# Side-chain swaps in a minibinder against a plasmid maintenance killer protein

The target was the plasmid maintenance system killer protein from Coriobacteriaceae.

Target sequence: MEILYANGRVKKICTSEKAAHKLFGGDDWLVKALHAKIQALDAAVSLRDILLQPSFHLHPLKNKGRSKLKGYYAIDVKGRSNAWRITLQPLDDNQEPFACTNIDEIAGVVRVVQIEQVSKHYG

Starting binder sequence: GDDDDDESSAAFFRRNYQKAKDIVAKKMLKAMKKAKTKKEKEQAKENVRKKKVKKSSGRMAIVIFQAAETFMEMDEEELEEYLRKRKQ

Co-folded model of the target and the binder:
Amino acid sequence: MEILYANGRVKKICTSEKAAHKLFGGDDWLVKALHAKIQALDAAVSLRDILLQPSFHLHPLKNKGRSKLKGYYAIDVKGRSNAWRITLQPLDDNQEPFACTNIDEIAGVVRVVQIEQVSKHYG
Amino acid sequence: GDDDDDESSAAFFRRNYQKAKDIVAKKMLKAMKKAKTKKEKEQAKENVRKKKVKKSSGRMAIVIFQAAETFMEMDEEELEEYLRKRKQ
Repeated sequence: MEILYANGRVKKICTSEKAAHKLFGGDDWLVKALHAKIQALDAAVSLRDILLQPSFHLHPLKNKGRSKLKGYYAIDVKGRSNAWRITLQPLDDNQEPFACTNIDEIAGVVRVVQIEQVSKHYG
Repeated sequence: GDDDDDESSAAFFRRNYQKAKDIVAKKMLKAMKKAKTKKEKEQAKENVRKKKVKKSSGRMAIVIFQAAETFMEMDEEELEEYLRKRKQ
């Protein structure tokens, strides 16, 4: 699946051990977890492959009064009990956001994702 | 470049992922069967993952890490069922 990055910092974190190591405060296991998720995204045929793997915990972001989060999803970096998440936006074949926000309807045709951020989410 | 560098990381992952899952599942199940308590069985799985990842390098360590993630939330019975279906 094609991976786009919101900016150069996000790209560096997702593709460089040094940058990820700095973000995670020296936690090499989190670095491996992040890069394993990125490699699995890269290897997937469509977002449906990711939706069907429970270890990703692909889910829509909760609406916390922010309409700009509509159509954004998160996956776990290491696991549900760990706070780190990858935020991503499914894109169509023209690299535009889907009008439909039901992941079960679109996942099989999502060939492009943009990674928006890698951050801690405490609720 | 060298012949070993021609394959993309995505293609390498796709080629090795299922094999890595089957190998890790077998090792984890064997280790879990030796343990007595649920807590000890879960630690045995984590120890298998750490050992396998540490013995690997580069792209294979990434593949093994992600393959092992599949089983970290499975109990012994679920892991046995996974392996049984793989043999059919």

All structures and outcomes here were predicted by computer, and none was measured experimentally.

## Helix 3 and the polar patch

The first mutant changed binder Ser9 to Asn, Arg49 to Gln and Thr70 to Asp. It was predicted to be very helpful and became the current lead. Thr70 had lacked a steady partner, whereas Asp70 hydrogen-bonded to target Ser55. Binder Gln66 gained a hydrogen bond to target Lys37, and binder Glu69 and Glu73 formed salt bridges with target Lys78 and Arg80. Asn9 and Gln49 only grazed the target, so this polar network plausibly explained the gain, although no swap was isolated.

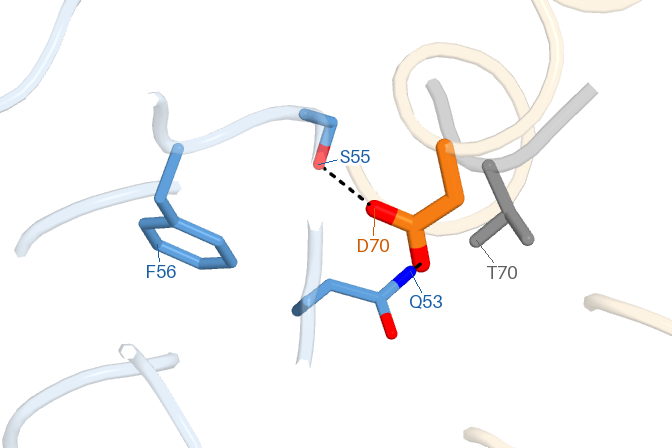
Thr70 to Asp beside target Gln53, Ser55 and Phe56, with the old side chain gray, the new one orange and target residues blue. Each close-up shows one of several predicted models, with close polar atoms joined by dashes; the text goes by what most predictions agree on, which may be fewer bonds.

Swapping binder Phe65 to Tyr and Gln66 to Lys was predicted to be harmful. Tyr65 kept most of the old packing, but Lys66 left target Lys37 for Ala40, Gln53 and Phe56, perhaps through charge repulsion. The salt bridge to target Lys78 and hydrogen bond to Ser55 also disappeared.

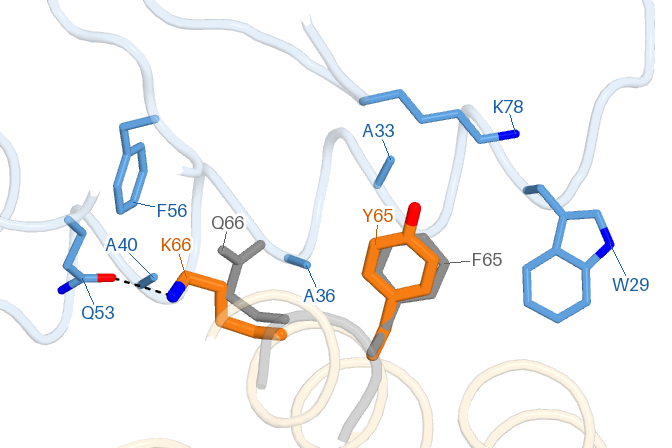
Phe65 to Tyr and Gln66 to Lys near target Trp29, Ala33, Ala40, Gln53 and Phe56.

## Helix 1 and the target's helical face

Binder Phe13 to Trp, Ile62 to Met and Glu69 to Leu together came out as very harmful. Trp13 and Met62 reached further across the target, but uncharged Leu69 could not keep the salt bridge to target Lys78, and binder Val53 came off target Trp29 and Lys32. Wider contact apparently did not mean a better fit.

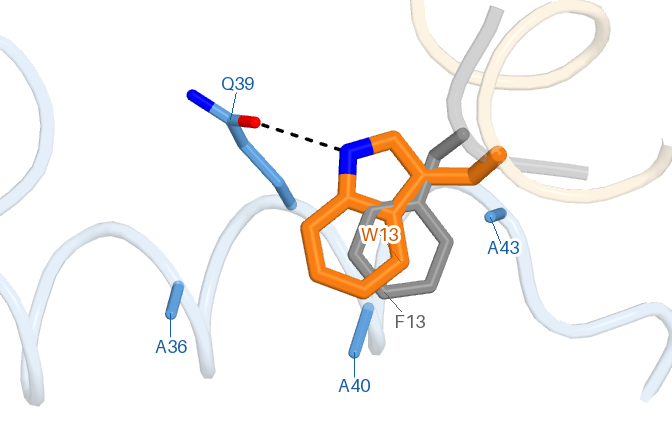
Phe13 to Trp against target Ala36, Gln39, Ala40 and Ala43.

With binder Asn9 to Ile, Lys50 to His and Glu73 to Leu, the predicted effect was harmless but no gain, and the current lead stayed. Ile9 settled against target Gln39, His50 stayed on target Trp29, and Leu73 met target Pro54. Added packing may have offset the lost salt bridges to target Arg80 and Lys78.

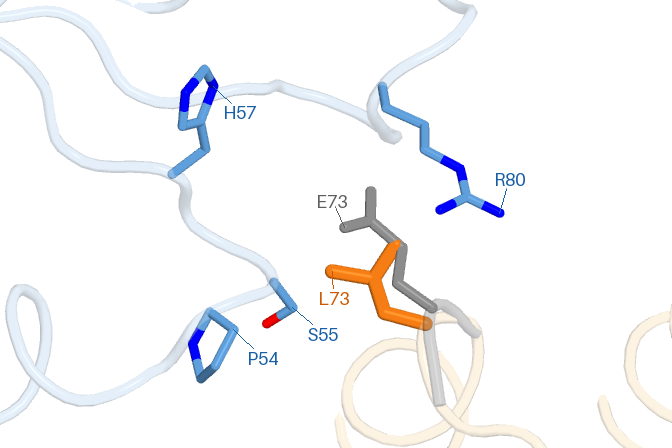
Glu73 to Leu near target Pro54, Ser55, His57 and Arg80.

Changing binder Ala10 to Leu, Gln49 to Met and Lys50 to Glu was predicted to be very harmful. Bulkier Leu10 exchanged target Ala43 for Gln39, while binder Arg14 moved its hydrogen bond from the backbone of target Ala43 to that of Asp42, suggesting a shifted helix. Met49 found no steady partner, and Glu50 only brushed target Trp29.

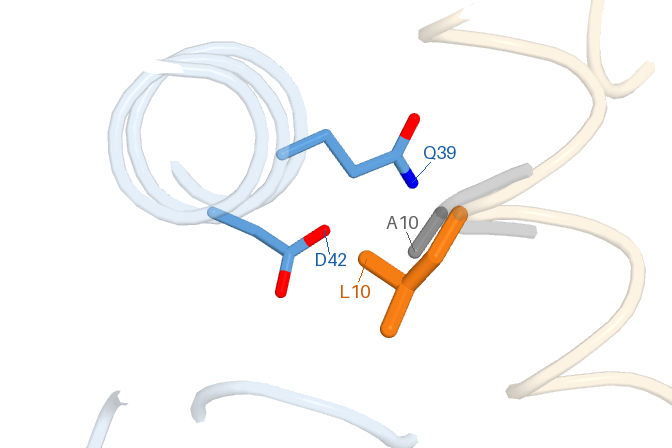
Ala10 to Leu near target Gln39 and Asp42, with the old binder laid onto the new pose.

The mutant carrying binder Phe13 to Leu and Lys50 to Arg was modelled as strongly harmful. The phenyl ring had covered target Gln39, Ala40 and Ala43, but leucine reached only Ala43. Since Arg50 still lay against target Trp29, losing the ring was the likelier cause.

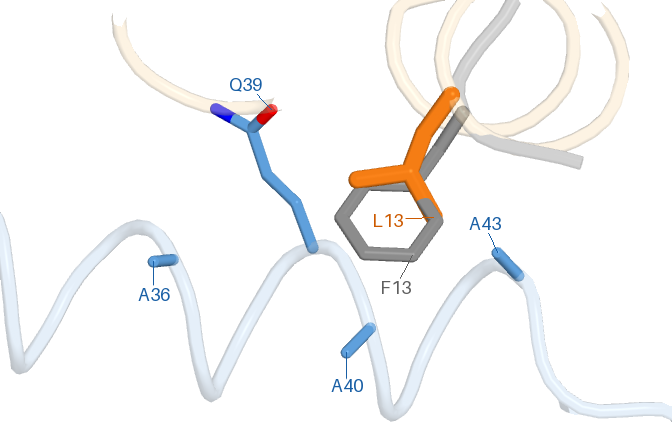
Phe13 to Leu beside target Ala36, Gln39, Ala40 and Ala43.

Binder Tyr17 to Phe, Val53 to Phe and Ile62 to Phe were predicted to be harmless, about level with the current lead, and were not kept. Phe17 rested on target Gln53, Phe53 retained target Trp29 and Lys32, and Phe62 added target Lys32 to its neighbours. These sites seemed to accommodate rings without a net reward.

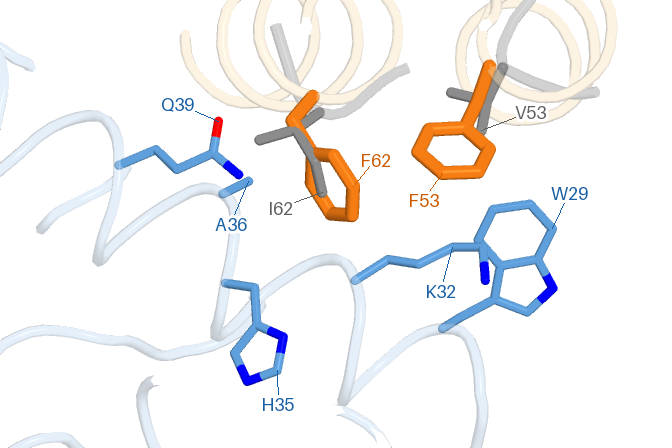
Ile62 to Phe and Val53 to Phe along target Trp29, Lys32, His35, Ala36 and Gln39.

Swapping binder Asp2 to Glu and Phe13 to Tyr was predicted to be helpful, and both swaps entered the current lead. Loop position 2 had no steady target contact before or after. Tyr13 covered target Gln39, Ala40 and Ala43 as phenylalanine had. Binder Lys54 gained contact with target Trp29, but had also done so in discarded mutants, so the contacts left the gain unexplained.

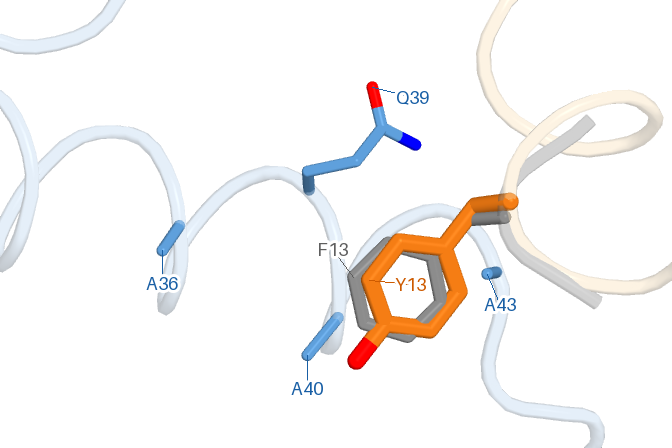
Phe13 to Tyr against target Ala36, Gln39, Ala40 and Ala43.

## Around target Trp29 and Lys37

Binder Tyr17 to His, Phe65 to Lys and Gln66 to Asn were predicted to be very harmful, and the mutant could not be placed reliably on the target. Phe65 had lain against target Trp29, Lys32 and Ala33, and Gln66 had hydrogen-bonded to target Lys37 and Ser55. A charge replacing the ring, beside a shorter amide, may have undone both sets of contacts.

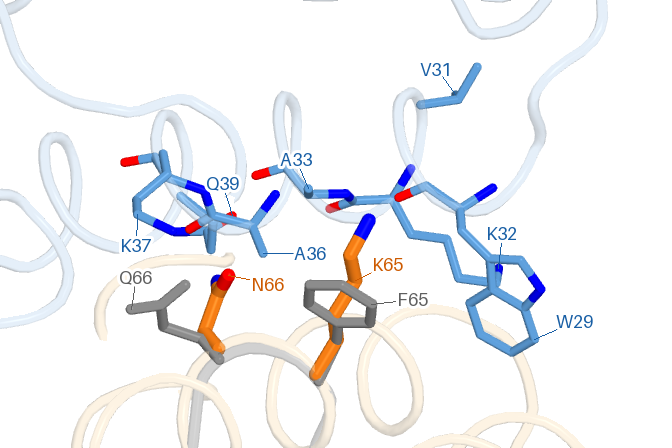
Gln66 to Asn and Phe65 to Lys, laid onto the earlier pose near target Trp29, Lys32, Ala33 and Lys37.

Changing binder Lys50 to Glu and Gln66 to Glu came out as strongly harmful. The contacts did not show why: Glu50 stayed on target Trp29, although binder Lys54 left it, and Glu66 formed a salt bridge with target Lys37 while still bonding to Ser55. A new ion pair was no guarantee of improvement.

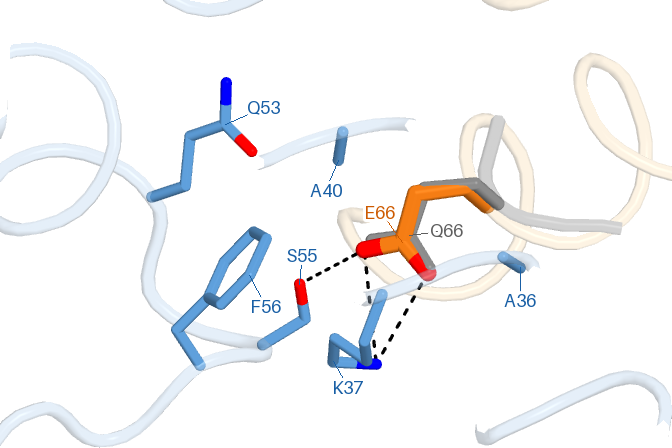
Gln66 to Glu near target Lys37, Gln53, Ser55 and Phe56.

The mutant with binder Leu29 to Ala, Ile62 to Leu and Phe71 to Leu was predicted to be helpful and became the current lead. Of these positions, only 62 steadily touched the target, keeping His35 and Ala36 while trading Gln39 for Lys32. Binder Phe65 gained target Ala36 and Lys78, and binder Gln49 settled on target Trp29. Leucine's different branching may have seated helix 3 better, though the other swaps could have acted through the binder's fold.

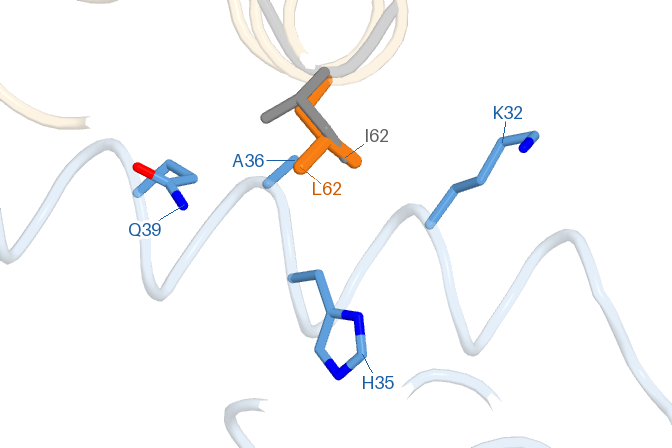
Ile62 to Leu beside target Lys32, His35, Ala36 and Gln39.

## The rim and core of the interface

For binder Asn9 to Glu, Gln49 to Arg and Glu73 to Met, the predicted effect was very harmful. Glu9 and Arg49 only skimmed target Gln39 and Trp29, where the neutral amides had packed, while Met73 kept target Pro54 and Ser55. Binder Val53, Phe65 and Gln66 also lost packing against target lysines, suggesting a wider loosening.

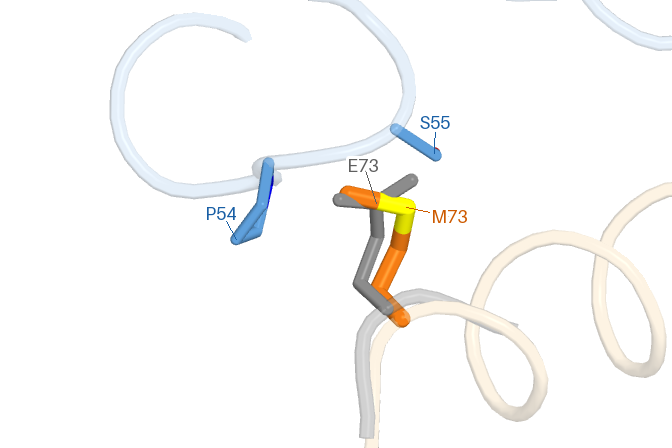
Glu73 to Met beside target Pro54 and Ser55.

Swapping binder Tyr13 to Thr, Leu62 to Val and Glu69 to Tyr was predicted to be severely harmful, leaving no trustworthy bound arrangement. The smaller residues at 13 and 62 probably covered the target helix poorly, and Tyr69 lacked the charge that had paired with target Lys78.

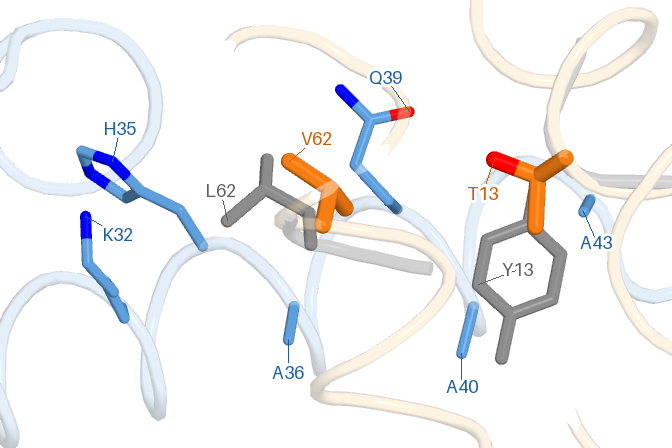
Leu62 to Val and Tyr13 to Thr, laid onto the earlier pose along target Lys32, His35, Ala36, Gln39, Ala40 and Ala43.

Binder Arg14 to Tyr with Gln49 to Ile was modelled as very harmful. Arginine had hydrogen-bonded to the backbone of target Ala43, whereas tyrosine merely grazed that area. Ile49 lost target Trp29, and the salt bridge to target Lys78 broke. Any of these losses could have contributed.

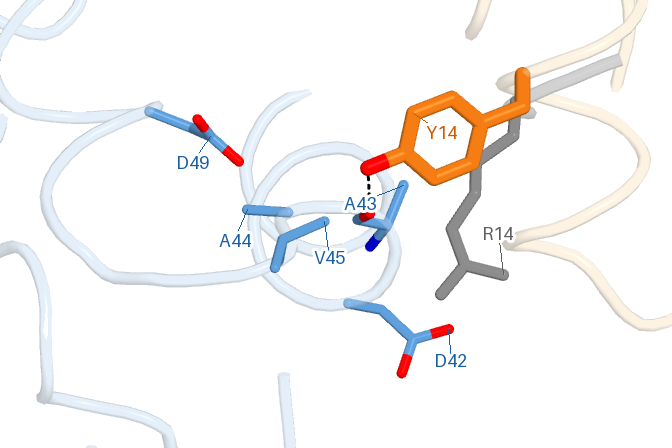
Arg14 to Tyr near target Asp42, Ala43, Val45 and Asp49.

Changing binder Lys50 to Met, Phe65 to Ile and Gln66 to Leu was predicted to be very harmful. Met50 held on to target Trp29, but Ile65 lost target Ala33 and Lys78, and nonpolar Leu66 could not hydrogen-bond to target Ser55. Binder Glu69 switched from target Lys78 to Lys37. Hydrophobic bulk seemed a poor substitute for the ring and the amide.

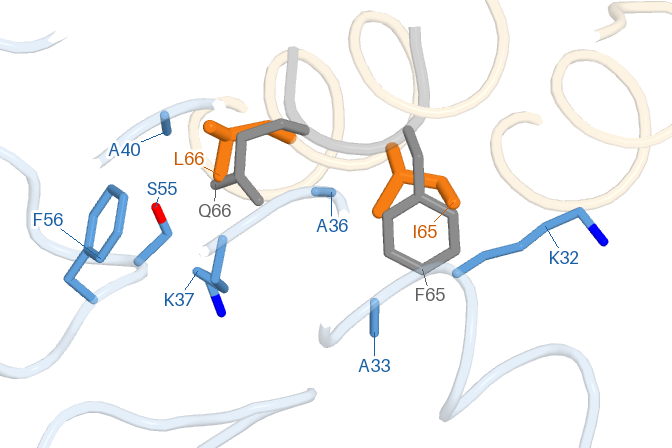
Phe65 to Ile and Gln66 to Leu near target Lys32, Ala33, Lys37, Ser55 and Phe56.

Binder Tyr13 to Val, Gln49 to Glu and Leu62 to Lys came out as strongly harmful, with no dependable model of the complex. Removing the ring from target Gln39, Ala40 and Ala43, while bringing charges toward target Trp29 and Ala36, plausibly undermined the packing.

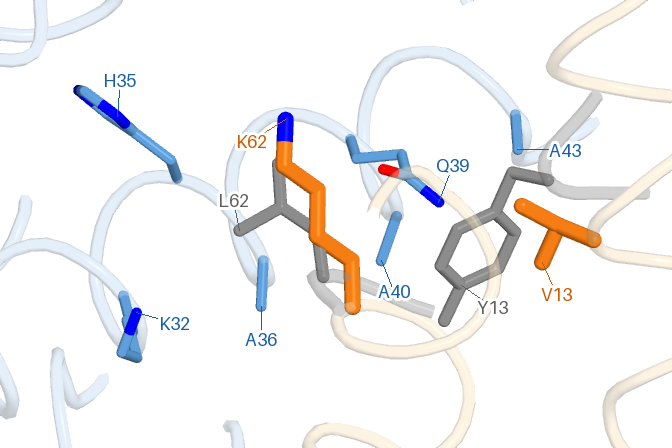
Tyr13 to Val and Leu62 to Lys, laid onto the earlier pose beside target Lys32, His35, Ala36, Gln39, Ala40 and Ala43.

## The whole interface

The best design carried binder Asp2 to Glu, Ser9 to Asn, Phe13 to Tyr, Leu29 to Ala, Arg49 to Gln, Ile62 to Leu, Thr70 to Asp and Phe71 to Leu. It was predicted to be far better than the start, with a confidently modelled interface.

Final binder sequence: GEDDDDESNAAFYRRNYQKAKDIVAKKMAKAMKKAKTKKEKEQAKENVQKKKVKKSSGRMALVIFQAAEDLMEMDEEELEEYLRKRKQ

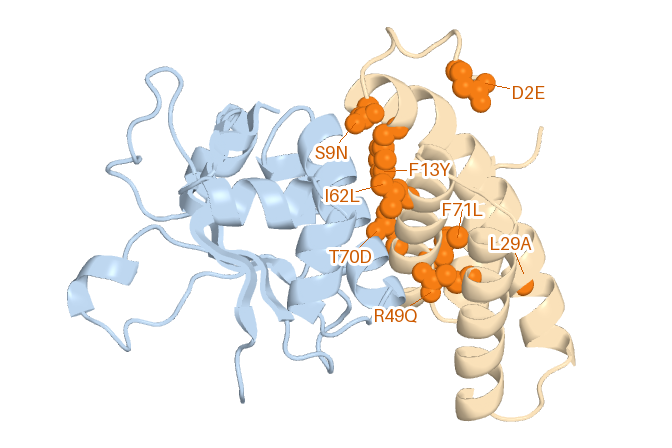
The final complex, with the target pale blue, the binder pale orange and side chains that differ from the start as orange spheres.

The predictions favored a binder that covered the target helix from Trp29 to Ala43. On the binder, that meant Tyr or Phe at 13, Phe at 65, a hydrophobic residue such as Leu at 62, small Ala10, and Arg14 reaching the target backbone. Binder Gln49, Lys50 and Val53 gathered around target Trp29. Alongside this packing, the predictions favored polar partners: binder Gln66 and Asp70 for target Ser55, and binder Glu69 for target Lys78.

Because swaps always came in groups, the cautions for single positions remained inferences. The predictions disfavored Trp or nonaromatic residues at binder position 13, Glu at 50, and replacement of binder Ala10, Arg14, Gln49, Phe65, Gln66 or Glu69.